# A Minibinder on the Helical Face of a DUF218 Protein

The starting design was a 68-residue minibinder with two helices, directed at a DUF218 domain-containing protein from Candidatus Azambacteria.

Target sequence: MNVISDVAHSYSTLFQCFFSWKVRTSSDAAMRGAQVILAQSFGLAGDGIPGGASNEAMAKIVRELHRQYELPMVLQWEIADCLIDLPMVGVVREHRKFGKYLDTREVLVQSFLVCKKQGWTRVIVVAHPDHIWRVKKVAEKLGLDVFIPDTSSVPYDPHSIQSWTRNKIRFIPREIAARLLYFIKDWL

Starting design: QKSNMTDEDMKELMKKYRKMQKKYTKLYETNPEDPEAFEKLFEEFKKELREFFKEKGLEDFDSDPEEF

A model of the two together, with the target as the first chain:
């Protein structure tokens, strides 16, 4: 990889931080090649309380993907705890460093470490439609091959205690800030 | 510590981004084979972004700089 290619990639990524809000969904044929389902939570019903409208909708999608493709799962806890009847290979509950916020990248790093241990490189990723671009970029930067199901049915949660996840107007400015902070850190 | 950008924060950020775009375009038109100039442009913009988020109290709300 040469320096000019790196410059073009950085410029493209920076542009996408502001303007990329749609991610192409993967075909059934592509998803049949996946080895594991990963999921990123969105919103929080309360301290230690799983679910909420967004996470419950994503849990339904994960359940259907699990039924359809018979894949193992590594899920963030707010979604995983809506699926207690299903076996999980991993559940991401907290940051590895005590007291640190469990952000998007930390969830993906812990999920990636499970994937690495298992020899998995091809992953289905479930996330909120306005969050999925950053999730996908981080996962790809970690070296995963990412497949995206249709998550357009996942709503915002108007009762989330994370106020920025209650609706699109609140979320988009914060997501742009997060993307730019991730860009600064070279995580995209 | 603030949890989101205001409308005025977003306008200020977009102005910084458009200014960087103009510098990028000019550099590409005049010295497209100068990788050090492009690297300097992106590092300067990253520095501006870090300062912007620090001024607005947004640098810590969704990040952990430490690697695993």
């Amino acid at each position: 990889m040469n320096v000019i290619s790196d410059v073009a990639h950085s410029y493209s990524t920076l542009f996408q931080c502001f303007f990329s809000w749609k991610v192409r969904t993967s075909s059934d044929a592509a998803m049949r090649g996946a080895q594991v389902i990963l999921a990123q939570s969105f919103g929080l019903a309360g301290d230690g309380i799983p679910g909420g409208a967004s996470n419950e909708a994503m849990a339904k999608i994960v359940r259907e993907l699990h039924r359809q493709y018979e894949l193992p799962m590594v899920l963030q806890w707010e979604i995983a705890d809506c699926l207690i009847d299903l076996p999980m290979v991993g559940v991401v509950r907290e940051h590895r460093k005590f007291g640190k916020y469990l952000d998007t990248r930390e969830v993906l790093v812990q999920s990636f470490l499970v994937c690495k241990k298992q020899g998995w490189t091809r992953v289905i990723v479930v996330a909120h439609p306005d969050h999925i671009w950053r999730v996908k970029k981080v996962a790809e930067k970690l070296g995963l091959d990412v497949f995206i199901p249709d998550t357009s049915s996942v709503p915002y949660d108007p009762h989330s205690i994370q106020s920025w996840t209650r609706n699109k107007i609140r979320f988009i400015p914060r997501e742009i800030a997060a993307r730019l902070l991730y860009f600064i850190k070279d995580w995209l | 510590q603030k949890s989101n950008m205001t409308d005025e924060d977003m306008k200020e950020l977009m102005k910084k981004y458009r200014k960087m775009q103009k510098k990028y375009t000019k550099l590409y038109e005049t010295n497209p084979e100068d990788p050090e100039a492009f690297e300097k442009l992106f590092e300067e913009f990253k520095k501006e972004l870090r300062e912007f988020f620090k001024e607005k109290g947004l640098e810590d709300f969704d990040s952990d700089p430490e690697e695993f």

Every structure and binding outcome described here came from computation, not from experiment.

The binder's helices lay across a largely hydrophobic surface formed by two stretches of the target, V3 to F19 and P173 to I184. Its N-terminal loop hydrogen-bonded to target R170 and R174, while its acidic C-terminal tail formed salt bridges with target K100 and R134. Each mutant was made from the baseline, the best design up to that point, and compared with it.

## 1. Positions 49, 53 and 67

The first mutant combined L to K at position 49, F to Y at position 53 and E to R at position 67. In the second helix, L49 and F53 had rested on target L180 and I184, with F53 also reaching A177 and L181. E67 had no regular partner.

Predicted affinity following these substitutions turned out far lower. The binder sat differently, and none of the new residues kept hold of the target. Added charge and polarity probably suited this hydrophobic patch poorly.

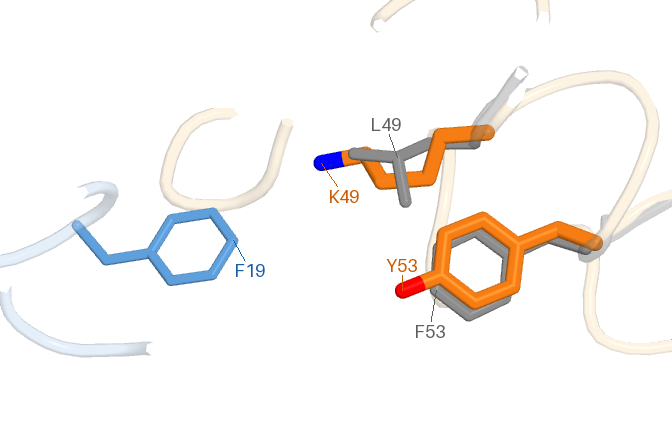
Positions 53 (F to Y) and 49 (L to K) overlaid near target F19, with old side chains gray, new ones orange and the target blue. In every panel, a dashed line is a polar contact in that particular model; some don't hold up in repeat predictions, and the text doesn't count them.

## 2. Position 64

The substitution D to Q at position 64 neutralized a tail residue that had paired with target K100, touched H95 and lain near E106.

In its presence, modelled binding appeared greatly diminished. Q64 found no lasting partner, the binder shifted, and its M5 left target P173 and I176. The salt bridge may have helped hold the starting arrangement.

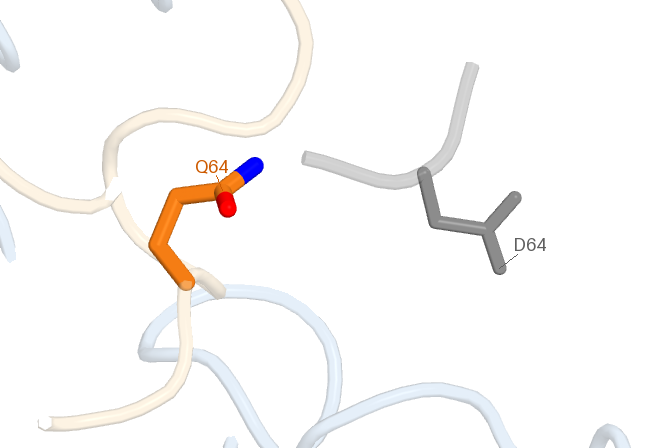
D to Q at position 64, with the two binders overlaid.

## 3. Positions 17, 45 and 62

This mutant joined Y to I at position 17, F to Y at position 45 and D to G at position 62. Y17 had covered target L14, F18 and F19, F45 had met L14, and D62 had paired with R134.

Carrying these substitutions, the binder was severely impaired in predicted binding. It could not be placed reliably, so no contacts were available to explain the loss.

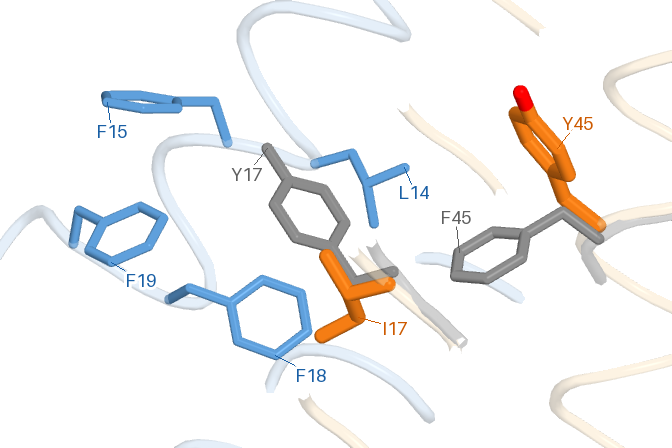
Positions 17 (Y to I) and 45 (F to Y), laid onto the baseline pose beside target L14, F15, F18 and F19.

## 4. Position 6

The substitution T to I at position 6 altered a loop residue with no persistent target contact.

Computed binding by this mutant trailed the baseline by a wide margin. I6 also stayed free, but neighboring S3 and N4 lost their hydrogen bonds to the target's R170 and R174 region, despite gains elsewhere. Threonine may have supported the loop's shape.

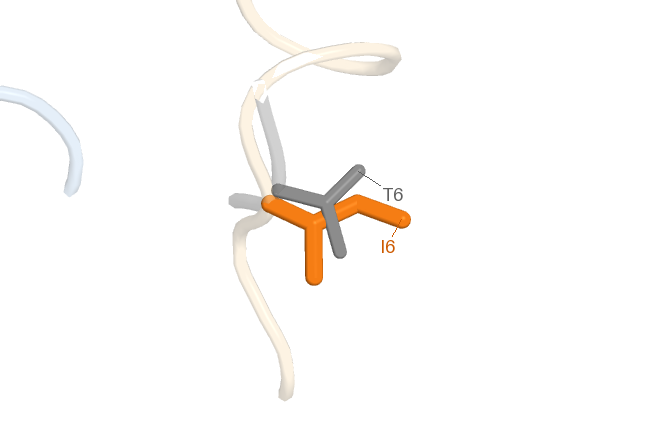
T to I at position 6 of the binder.

## 5. Positions 42, 53 and 62

Here F to M at position 42 accompanied F to Y at position 53 and D to S at position 62. F42 had touched target V7, S10 and Y11, F53 the patch around L180, and D62 the charge of R134.

Versus the baseline, the mutant was predicted to bind far worse. Its placement was uncertain, and no single substitution could be blamed.

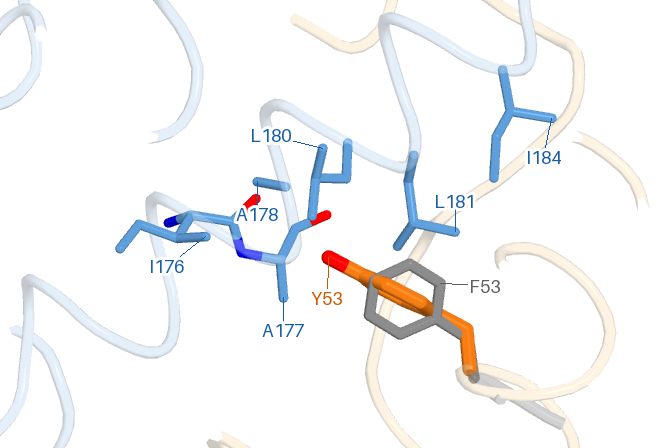
F to Y at position 53, laid onto the baseline pose near target A177, L180, L181 and I184.

## 6. Position 61

The substitution F to V at position 61 shrank a tail residue that had lain against target R174, A177 and L181.

Predicted affinity turned out lower. V61 kept L181 but otherwise met target K185 and W187, and binder F68 left target L113. Valine was perhaps too small to fill the original site.

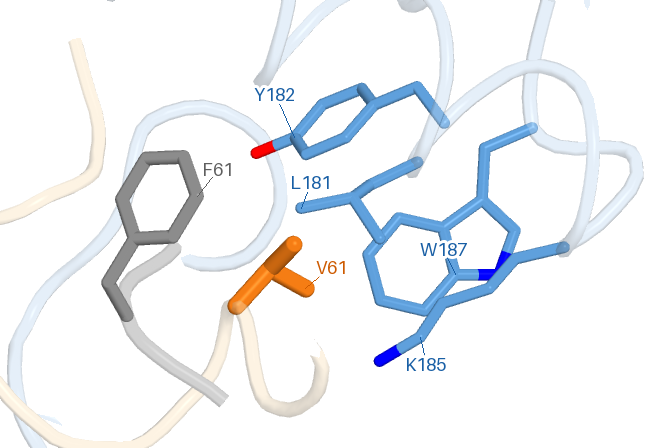
F to V at position 61, overlaid beside target L181, Y182, K185 and W187.

## 7. Positions 24, 35 and 38

This mutant carried Y to W at position 24, P to A at position 35 and F to Y at position 38. The old residues had touched target Y11, V3 and V7, respectively.

With these present, modelled binding appeared diminished. Those contacts survived, W24 added target V7 and A35 added I4, while binder F68 lost target L113. The contacts offered no clear explanation.

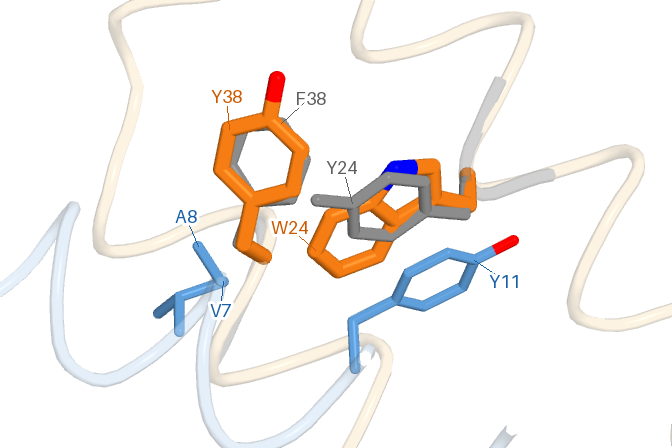
Positions 24 (Y to W) and 38 (F to Y) with target V7, A8 and Y11.

## 8. Position 10

The substitution M to L at position 10 changed a first-helix residue seated on target P173 and I176.

Carrying leucine, the binder was greatly impaired in predicted binding. L10 touched the same residues, leaving the loss unexplained, although a branched side chain may have fitted less well than flexible methionine.

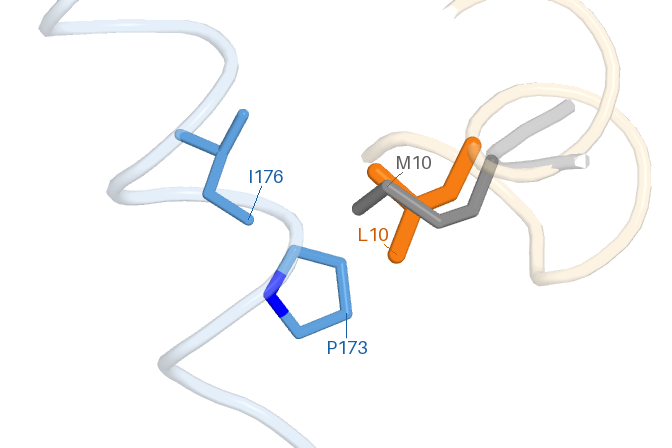
M to L at position 10 with target P173 and I176.

## 9. Positions 13, 59 and 65

The substitutions were L to Y at position 13, E to L at position 59 and P to D at position 65. L13 had bridged target F18 and L180, whereas E59 had only grazed L181, and P65 had brushed K185 and W187.

Computed binding fell far behind that of the baseline. Y13 hydrogen-bonded to the backbone of target P173, L59 met I184 and K185, and D65 skimmed K97 and R105. The binder shifted and lost its N-terminal hydrogen bonds, which probably outweighed the gains.

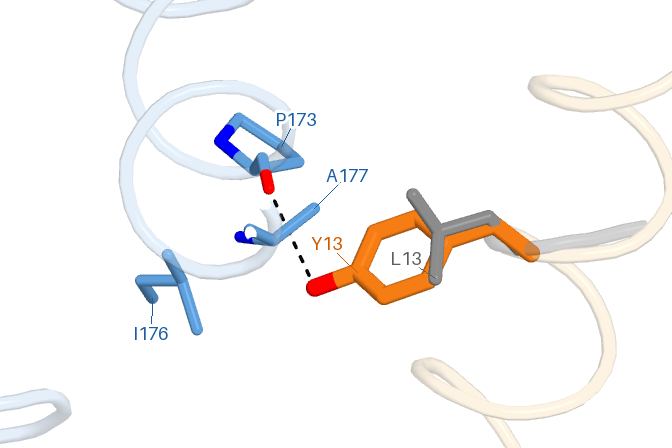
L to Y at position 13, overlaid beside target P173, I176 and A177.

## 10. Positions 38, 61 and 68

This mutant combined F to L at position 38, F to D at position 61 and F to Y at position 68. F38 had touched target V7, F61 the site around A177, and F68 the cluster of V109, L113 and L142.

Against the baseline, it was expected to bind far worse. L38 moved to target Y11, D61 and Y68 disengaged, and the shifted binder lost the hydrogen bonds of N4. A carboxylate in place of F61's nonpolar ring plausibly contributed.

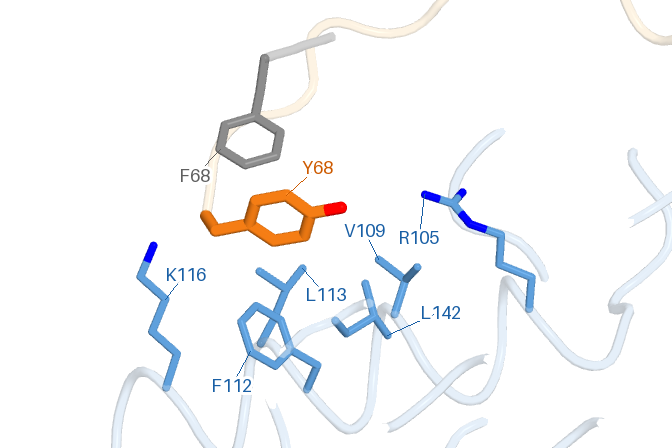
F to Y at position 68, overlaid near target V109, F112, L113 and L142.

## 11. Positions 39, 50 and 58

Here E to D at position 39 came with R to K at position 50 and L to P at position 58. E39 had contacted target V3 and R50 had contacted I184, while L58 had scarcely reached L181.

In their presence, predicted binding appeared sharply diminished. No dependable placement emerged to show why, though proline may have constrained the loop leading into the tail.

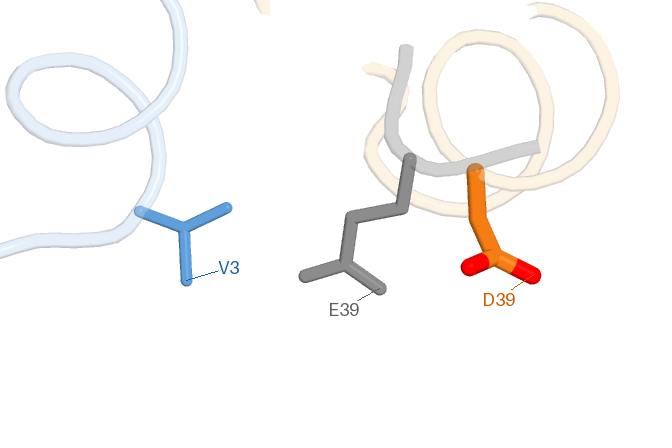
E to D at position 39, laid onto the baseline pose beside target V3.

## 12. Position 42

The substitution F to L at position 42 removed a second-helix ring that had pressed on target V7, S10 and Y11.

Carrying it, the binder was improved in predicted binding and became the baseline. L42 lay against target Y11 and F183, and Y11 gained backbone hydrogen bonds with binder positions 38 and 42, although some packing elsewhere was lost. Leucine probably gave Y11 room to settle against the helix.

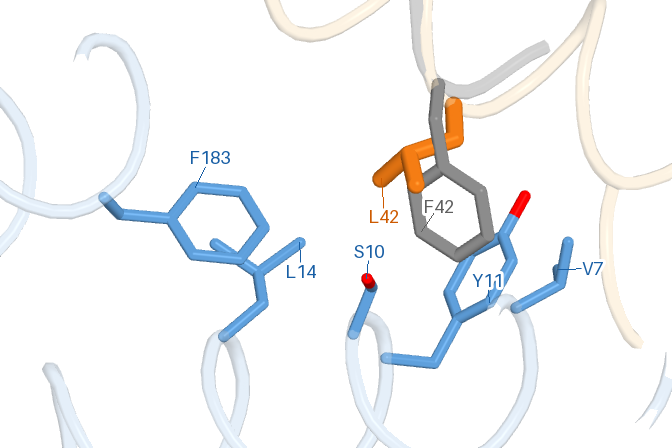
F to L at position 42 with target V7, S10, Y11, L14 and F183.

## 13. Positions 39, 61 and 65

To the L42 baseline were added E to R at position 39, F to I at position 61 and P to K at position 65. In that baseline, E39 had touched target V7, F61 had met R174, A178 and L181, and P65 had brushed R105 and W187.

Modelled binding by this mutant surpassed that of the baseline, and all three substitutions were carried forward. R39 stayed on target V7 and K65 reached Y101. I61 kept the ring's partners, adding A177 and a backbone hydrogen bond to R174, while binder D62 bonded to the backbone of target T104. A better-seated tail was the likely reason, but no substitution could be credited alone.

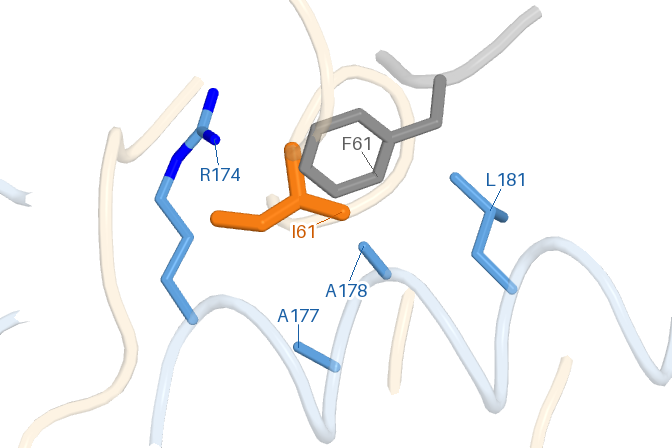
F to I at position 61, overlaid among target R174, A177, A178 and L181.

## 14. Position 66

The substitution E to V at position 66 replaced a tail residue that by then lay along target I161, Q162 and W164.

Versus the baseline, the mutant was predicted to bind worse and was not kept. V66 only grazed target Y101, and binder S3 lost target W164. Valine apparently lacked the reach to cover this target loop.

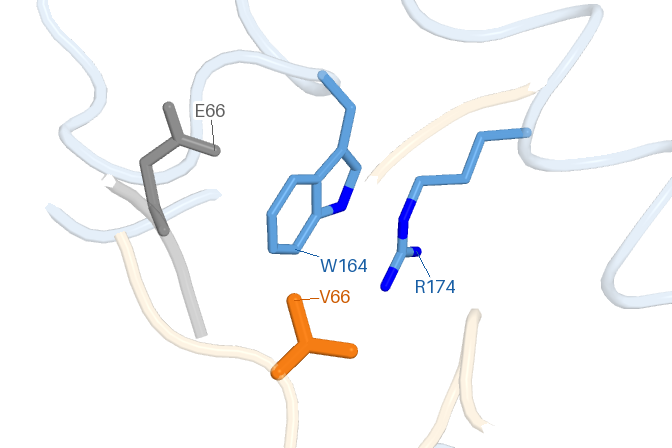
E to V at position 66, overlaid near target W164 and R174.

## 15. Position 53

The substitution F to M at position 53 exchanged a ring resting on target A177, L180 and L181 for a flexible chain.

Predicted affinity turned out about the same, and the baseline retained F53. M53 held A177 and L180, while binder L49 regained target L180. Hydrophobic bulk seemed to matter more here than aromaticity.

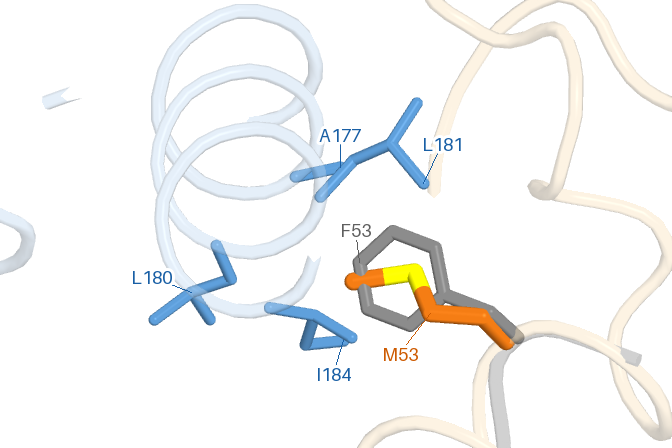
F to M at position 53 with target A177, L180, L181 and I184.

## The resulting design

The best design was mutant 13, which differed from the start by R39, L42, I61 and K65. It was predicted to bind far better than the starting design, with a confidently modelled interface.

Final sequence: QKSNMTDEDMKELMKKYRKMQKKYTKLYETNPEDPEAFRKLLEEFKKELREFFKEKGLEDIDSDKEEF

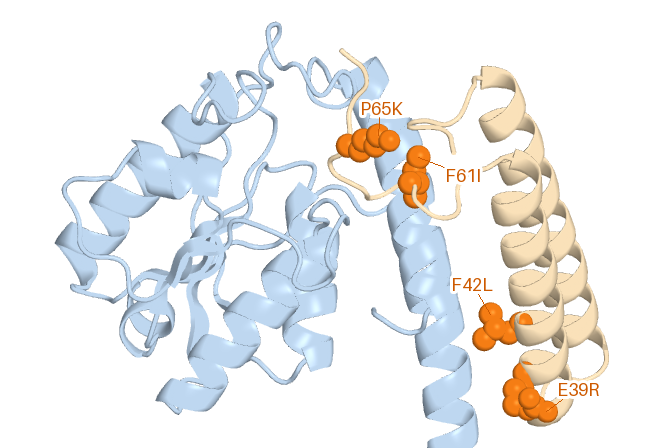
The final complex, with the target pale blue, the binder pale orange and the side chains that differ from the start as orange spheres.

## What the target wanted

The predictions favored hydrophobic cover for the target's helices. Binder M5 and M10 lay on target P173 and I176, binder L13, Y17 and F45 around target L14 and F18, and binder L49 and F53 along target A177 to I184. Methionine was preferred to leucine at position 10, and leucine to phenylalanine at position 42, beside target Y11. Position 53 accepted phenylalanine or methionine.

In the loops, the predictions favored a sizeable nonpolar residue at position 61, aspartates at 62 and 64, the long glutamate at 66, and threonine at 6 next to the hydrogen-bonding S3 and N4. They disfavored valine at 61 or 66, glutamine at 64 and isoleucine at 6. They also disfavored combinations that removed D62 or brought charges or hydroxyl groups into the hydrophobic contact positions.